# Side-chain changes in a minibinder against a DUF4252 protein

The surface covered by the binder was a largely hydrophobic β-sheet, rich in methionine and bordered by helices and charged loops. It belonged to a DUF4252 domain-containing protein from Flavobacteriales. The 68-residue binder met it with its first and third helices and a loop.

Target sequence: MKKLLCVFVLFAMTFNLQAQEPKTSEADQERKARTLELMGQKIEIDIDTSLFMEVTVNTYISESPRAVVMAMMVPDSYAVTKQRMNENTDPQFKISEKGETEMNGVNVLYMKGTSMAEGSTLDSEMYCMAIDDETCLMVIGMVEQNADAKYSEAIKKAINSVIKKK

Starting binder: MSIFAIVAEMLELYKKAKKLSKEEAEKEYLKILDEIENSEDKSIFIDKDMADYLGFKIEKLFKKIKKQ

Predicted starting complex, target first:
Amino acid sequence: MKKLLCVFVLFAMTFNLQAQEPKTSEADQERKARTLELMGQKIEIDIDTSLFMEVTVNTYISESPRAVVMAMMVPDSYAVTKQRMNENTDPQFKISEKGETEMNGVNVLYMKGTSMAEGSTLDSEMYCMAIDDETCLMVIGMVEQNADAKYSEAIKKAINSVIKKK
Amino acid sequence: MSIFAIVAEMLELYKKAKKLSKEEAEKEYLKILDEIENSEDKSIFIDKDMADYLGFKIEKLFKKIKKQ
């Protein structure tokens, strides 16, 4: 009786190896692992720590006024990122300007506009530069409208410290 | 949901979670993850892998605020 039960458990485990091959799950796990590897990479940011506090890796927040600076490596090429930017349809983000420009000797994608967050309008901007053929560096700045100019100046300085030849 | 909307949600979670109990803050965090997953406005700027990455950052933010 007890020995027969152990044999059934072993057979069930062996049988499961043949039941199904979750290939989409393996590809998803590889993409997720690559994304986490990129996310774990510290990005050097020159930001005024009297105004902003780092709350997670590469993410800096001010509570009052509401402001955010965030940088990340993304697992997409510059060309793919450009295509996605041109196809943006977020109804909660009012685009005022988008395109390409040169910053500090580097070609960048950029998008500017306004976002809404619980009773606040945030002046929002994103910049993206190529790191290699498969990876971009993205930096995002958001600040509550009518915040003291020192916050938008600090965001501008932080963005410029990230967007440079690598 | 655009990356700007997700980042705005991170900011609001940070502010709310500091004032809420751990249980209440967890409800807010899970609500944000559900919004990201179920957004019918599929921002072309945010694909599935990017959304997963930002969800992981939001989770780390919540855990950091409520561990201390």

All structures and binding effects here were predicted by a model, and experiments might show something different. Each design was compared with the template, the best design so far, which was initially the starting binder. Changes were carried forward only when a design became the template.

## D47H

The binder's loop residue Asp47 formed salt bridges with target Arg31 and Arg84, close to the like-charged Asp76. With histidine there, the design was a poorer predicted binder. His47 only packed against Arg84, and its ring may have been an awkward fit among these charged groups.

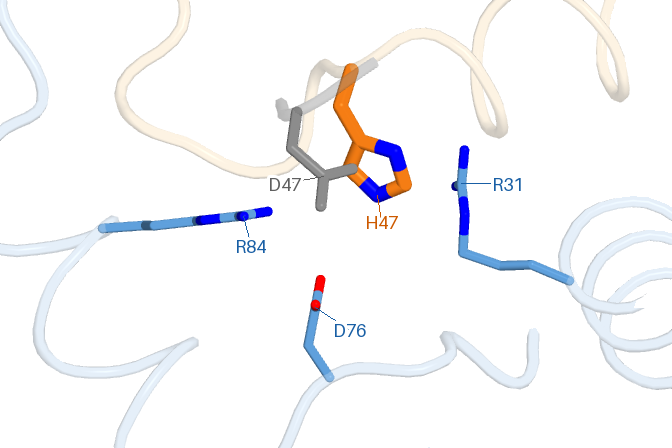
D47H beside target Arg31, Asp76 and Arg84, with the old side chain gray, the new one orange and target residues blue. These views use one predicted model apiece and draw its polar contacts as dashes; the text follows the consensus of the predictions, so the two can differ.

## F4D

Phe4, in the binder's first helix, lay against target Phe93, Ser124, Glu125, Met126, Ile140 and Met142. Aspartate in its place made the modelled interface deteriorate. Asp4 hydrogen-bonded to Ser124 and still touched Phe93 and Ile140, but a small, charged group probably could not replace a ring in such oily surroundings.

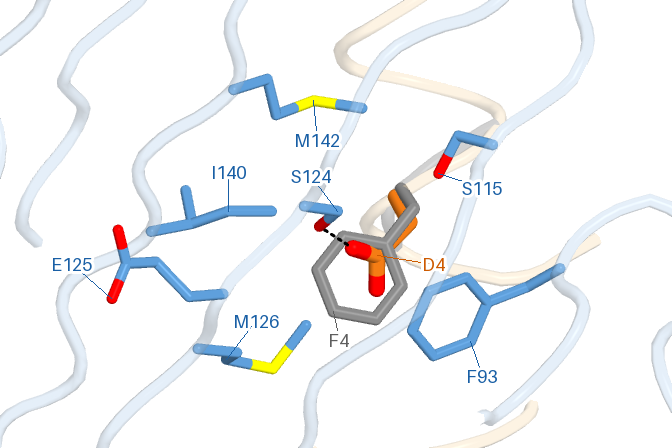
F4D among target Phe93, Ser124, Met126, Ile140 and Met142.

## M1Q and M50Q

Two binder methionines became glutamine: Met1, which had no lasting target contact, and Met50, which packed from the third helix against target Met72 and Val74. The result was a poorer predicted binder. Gln50 shifted toward Thr35, Met39 and Pro75 and hydrogen-bonded to Asp76, while Gln1 stayed free. Leaving the hydrophobic patch was the likelier cost, although neither change was tested alone.

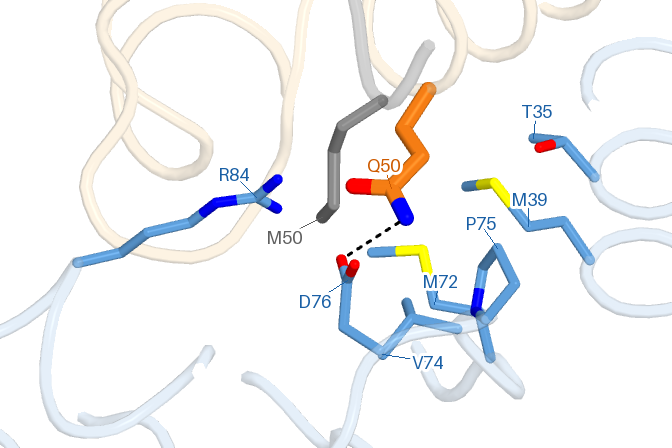
M50Q near target Met72, Val74, Pro75 and Asp76.

## L11V

Binder Leu11, in the first helix, rested on target Ile61 and Arg66. Shortening it to valine left the modelled interface about as good as before. Val11 kept both partners and added Val68, suggesting that a smaller hydrophobic group sufficed.

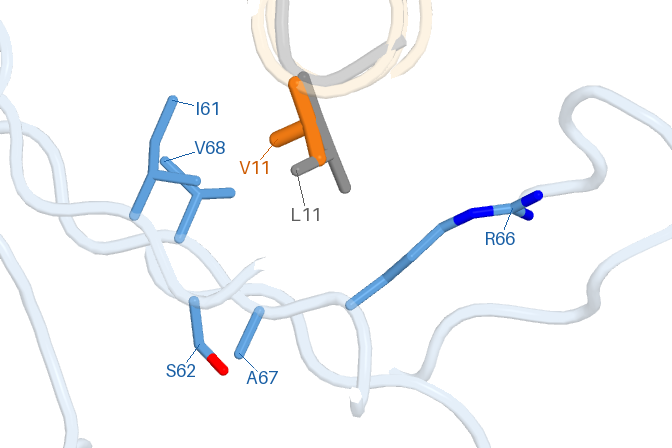
L11V beside target Ile61, Arg66 and Val68.

## S43N

Ser43, in the binder's loop, only grazed target Asn88. The asparagine version was a comparable predicted binder. Asn43 found no regular partner, so there was apparently little to gain or lose.

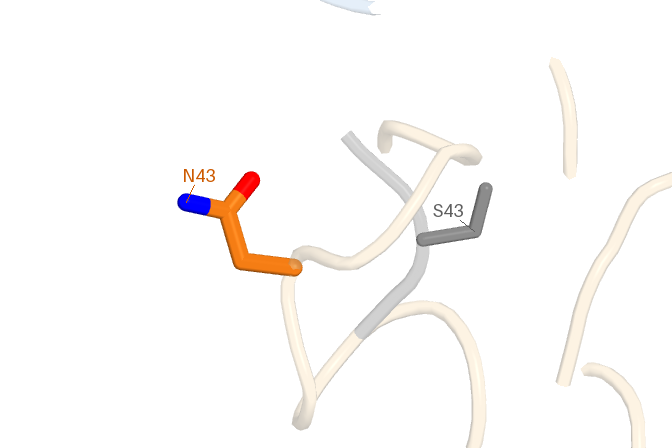
S43N, with the old binder overlaid on the new pose and no target residue close enough to draw.

## E12D

From the first helix, binder Glu12 formed a salt bridge with target Arg66 and lay against the like-charged Glu118. Aspartate made no appreciable difference to the modelled interface. The shorter acid stopped packing on Arg66 but kept the salt bridge, which probably mattered more.

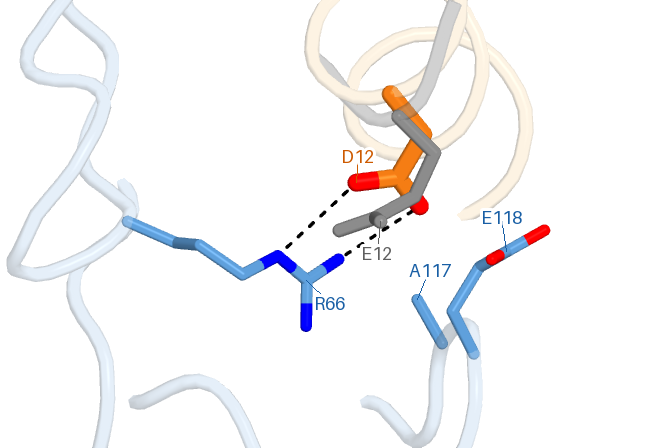
E12D near target Arg66 and Glu118.

## F4V

Binder Phe4, seated in the pocket around target Phe93, Met126 and Ile140, was next replaced by valine. The modelled interface deteriorated sharply. Val4 reached only Phe93 and Met142. Together with F4D, this suggested that the pocket needed bulk as well as hydrophobicity.

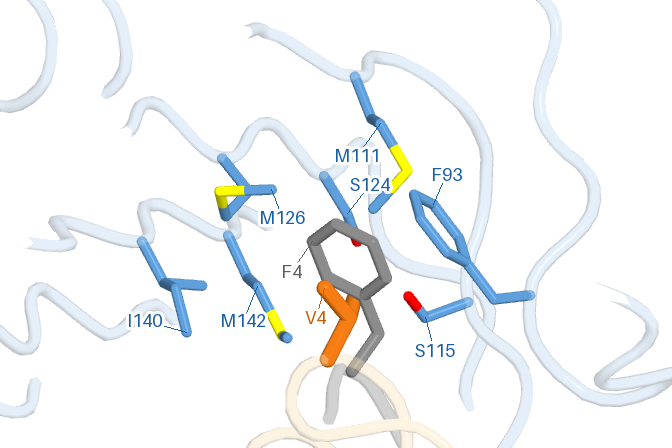
F4V among target Phe93, Met126, Ile140 and Met142.

## D47N

Binder Asp47, the salt-bridge partner of target Arg31 and Arg84, was changed to asparagine. This design was neither a better nor a poorer predicted binder. Asn47 gave up the salt bridges but packed on Arg84 and hydrogen-bonded to Asp76. Turning a repulsion into a hydrogen bond may have offset the loss, a compensation that histidine had lacked.

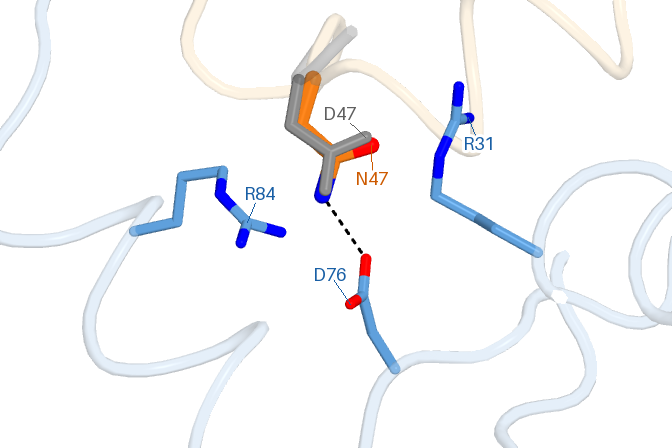
D47N beside target Arg31, Asp76 and Arg84.

## A8S

Ala8, in the binder's first helix, brushed target Ala117, Leu122 and Met142. With serine, the modelled interface held roughly steady. Ser8 touched the same residues just as lightly, so there was evidently room for a hydroxyl group.

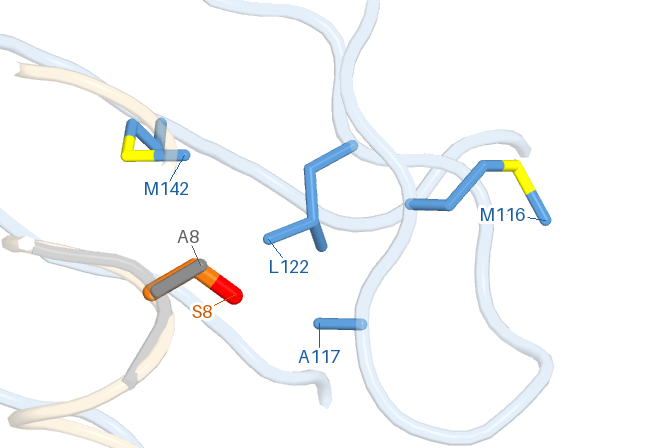
A8S near target Ala117, Leu122 and Met142.

## Y14R

Further along that helix, binder Tyr14 packed against target Val55, Ile61 and Glu63. Arginine there gave a poorer predicted binder. Arg14 retained Val55 and Ile61 and formed a salt bridge with Glu63, but binder Lys15 lost its hydrogen bond to the Glu63 backbone. A flat ring probably covered this patch better than a flexible, charged chain.

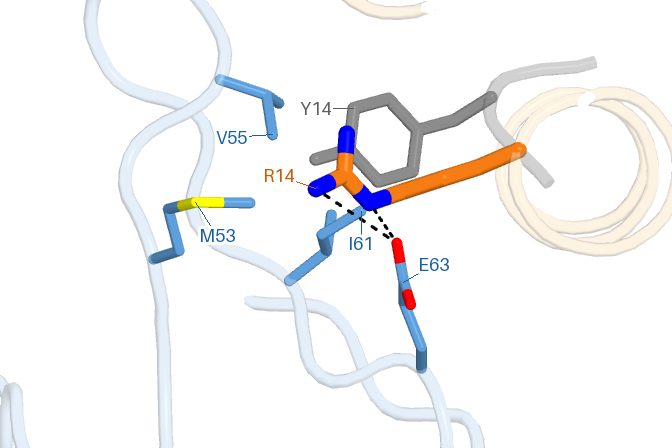
Y14R beside target Val55, Ile61 and Glu63.

## K60E

Lys60, in the binder's third helix, made only glancing contact with target Thr56. When glutamate reversed its charge, the modelled interface improved, and this design became the template. Glu60 packed against Thr56, while binder Met10 gained contact with target Met70. No salt bridge appeared at position 60, and the contacts only partly explained the gain.

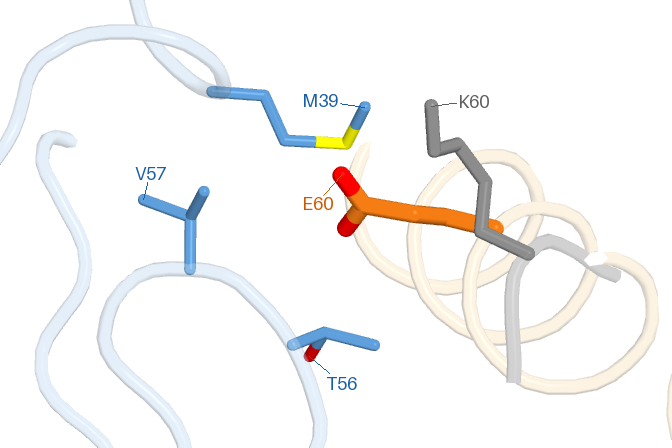
K60E near target Thr56 and Val57.

## K16P and E60Q

Binder Lys16, which formed a salt bridge with target Glu118, became proline, and Glu60, resting on target Thr56, became glutamine. The design was a far poorer predicted binder. It had no reliable pose from which to read contacts. Proline cannot donate a backbone hydrogen bond and may have disrupted the first helix, but the two changes were not separated.

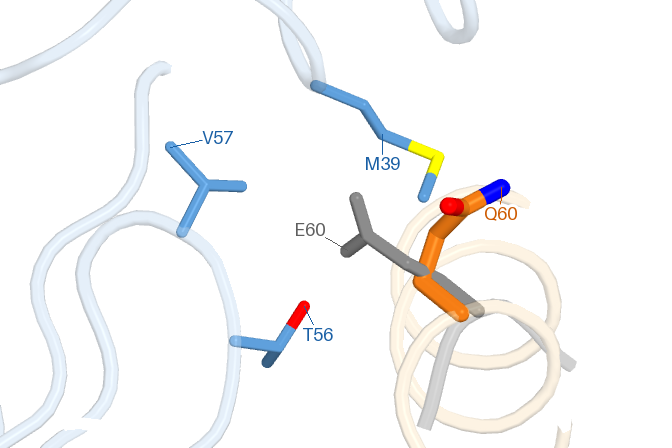
E60Q near target Thr56 and Val57.

## I44W and E60V

The binder's loop residue Ile44 touched target Arg84, Glu87 and Asn88, with a backbone hydrogen bond to Arg84. It became tryptophan, while Glu60, against target Thr56, became valine. The modelled interface deteriorated. Trp44 reached Met85, Asn88, Met111 and Met126, whereas Val60 scarcely met Thr56. Either a crowded loop or the loss of Glu60 could have been responsible.

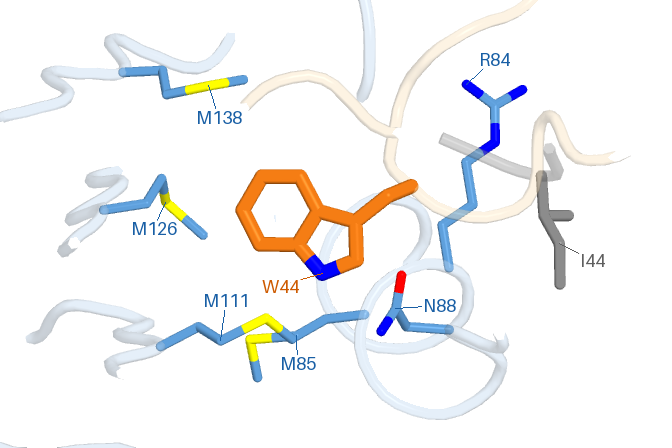
I44W near target Met85, Asn88, Met111 and Met126, with the old binder overlaid on the new pose.

## F4W and F56W

Tryptophan replaced both binder Phe4, in its pocket, and Phe56, which packed from the third helix against target Lys32, Thr35, Leu36 and Met39. A much poorer predicted binder resulted. Trp4 kept most of the pocket contacts, though not Met142, while Trp56 had no persistent partner. One or both rings may have been too large, and the pair could not show which.

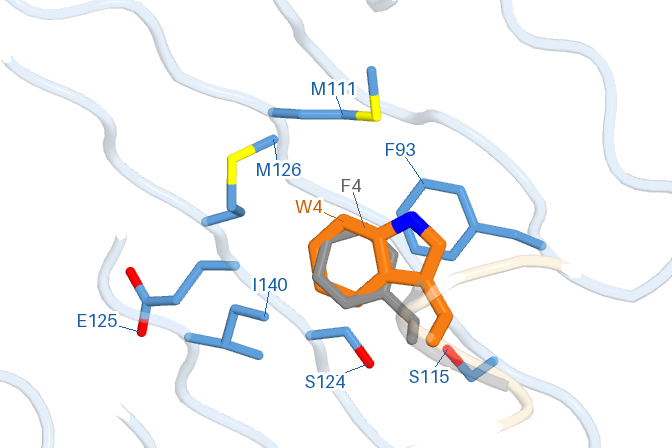
F4W among target Phe93, Met111, Met126 and Ile140.

## I44P

Binder Ile44, lying against target Arg84, Glu87 and Asn88, was changed to proline. This was a better predicted binder and became the template, retaining K60E. Pro44 packed only on Asn88, but its neighbour Phe45 gained target Met111. Proline restricts the backbone and may have held the loop in a shape suited to the target.

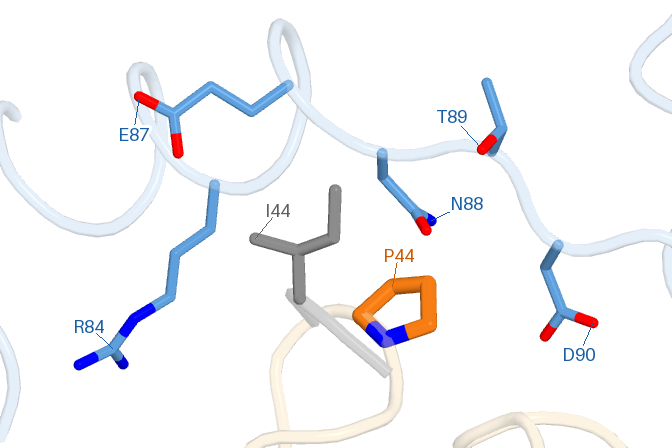
I44P beside target Arg84, Glu87 and Asn88.

## L54R

Leu54, in the binder's third helix, lay just within reach of target Met70 and Met72. On its replacement by arginine, the modelled interface deteriorated severely. Arg54 made no sustained target contact, and binder Met10 and Pro44 lost their packing on the target. Leucine may have supported the binder's own core, where a charge would be hard to bury.

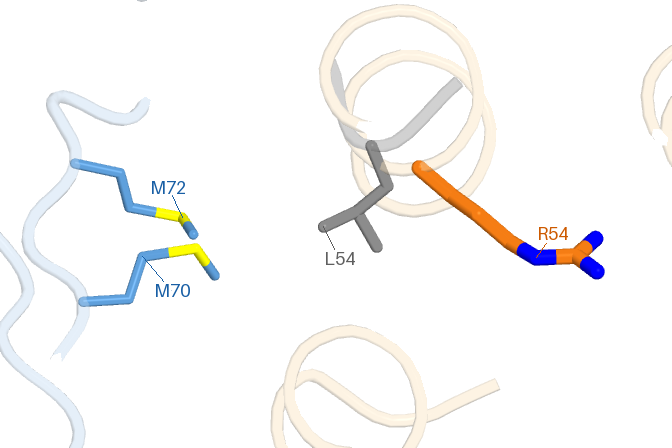
L54R near target Met70 and Met72.

## K15I and D49N

Binder Lys15 packed on target Glu63 and hydrogen-bonded to its backbone, close to the like-charged Arg66. In the third helix, Asp49 touched target Pro75 and formed a salt bridge with Arg31, but lay near the acidic Asp76. With isoleucine and asparagine, respectively, the modelled interface improved, and both changes entered the template. Ile15 packed on Glu63 and Arg66, while Asn49 hydrogen-bonded to Asp76 and the Pro75 backbone. Each removed a like-charge pairing, a plausible benefit, although their separate contributions remained unknown.

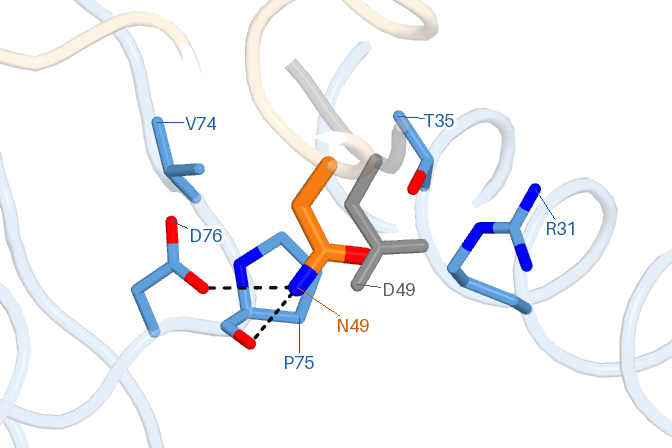
D49N beside target Arg31, Pro75 and Asp76.

## L30E and K48E

Glutamate replaced binder Leu30, in the second helix and clear of the target, and Lys48, which packed from the third helix on target Arg31. The design was about as good a predicted binder as the template and was not kept. Glu30 made no steady contact. Glu48 formed a salt bridge with Arg31 but sat near the like-charged Asp28, and these effects may have cancelled.

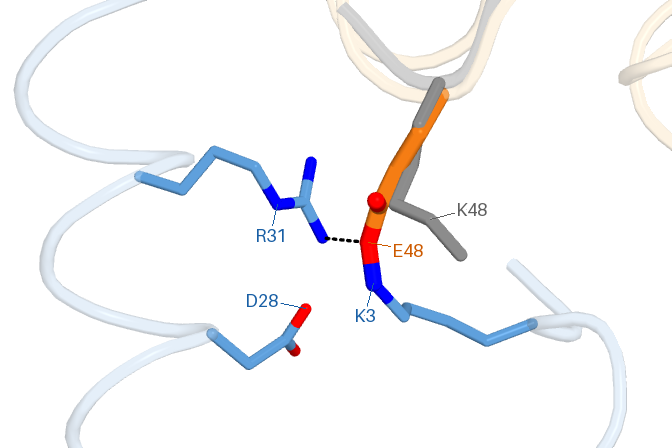
K48E near target Asp28 and Arg31.

## The design with K60E, I44P, K15I and D49N

The best design carried these four changes. It was a far better predicted binder than the starting sequence, with a confidently modelled interface.

Final binder: MSIFAIVAEMLELYIKAKKLSKEEAEKEYLKILDEIENSEDKSPFIDKNMADYLGFKIEELFKKIKKQ

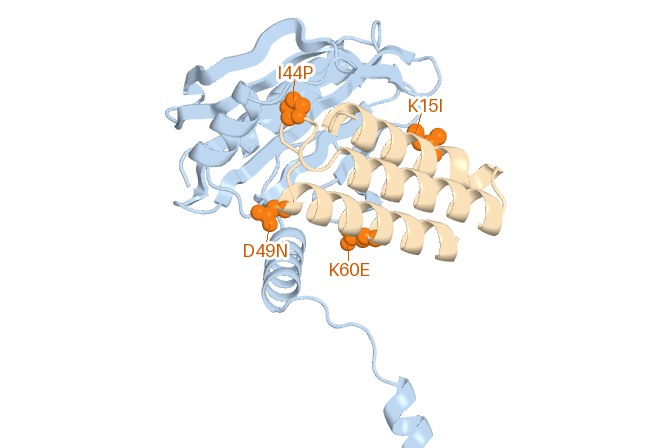
The final complex, with the target pale blue, the binder pale orange and the changed side chains as orange spheres.

On this target, the predictions favored a hydrophobic centre. Binder Phe4 filled the pocket around target Phe93, Met126 and Ile140, and Tyr14 covered target Val55 and Ile61. Binder Phe45, Met50, Tyr53 and Phe56 also packed on the methionine-rich surface, though none was changed alone. Position 11 accepted a smaller hydrophobic side chain, and position 12 either acid opposite target Arg66.

Around the edges, the predictions favored proline at binder position 44, glutamate at 60, and Ile15 together with Asn49, which eased repulsion from target Arg66 and Asp76. They argued against small side chains at 4, arginine at 14 or 54, and histidine at 47, where aspartate or asparagine served. On the less certain evidence of paired changes, they also disfavored proline at 16, glutamine at 50, and tryptophan at 4, 44 or 56.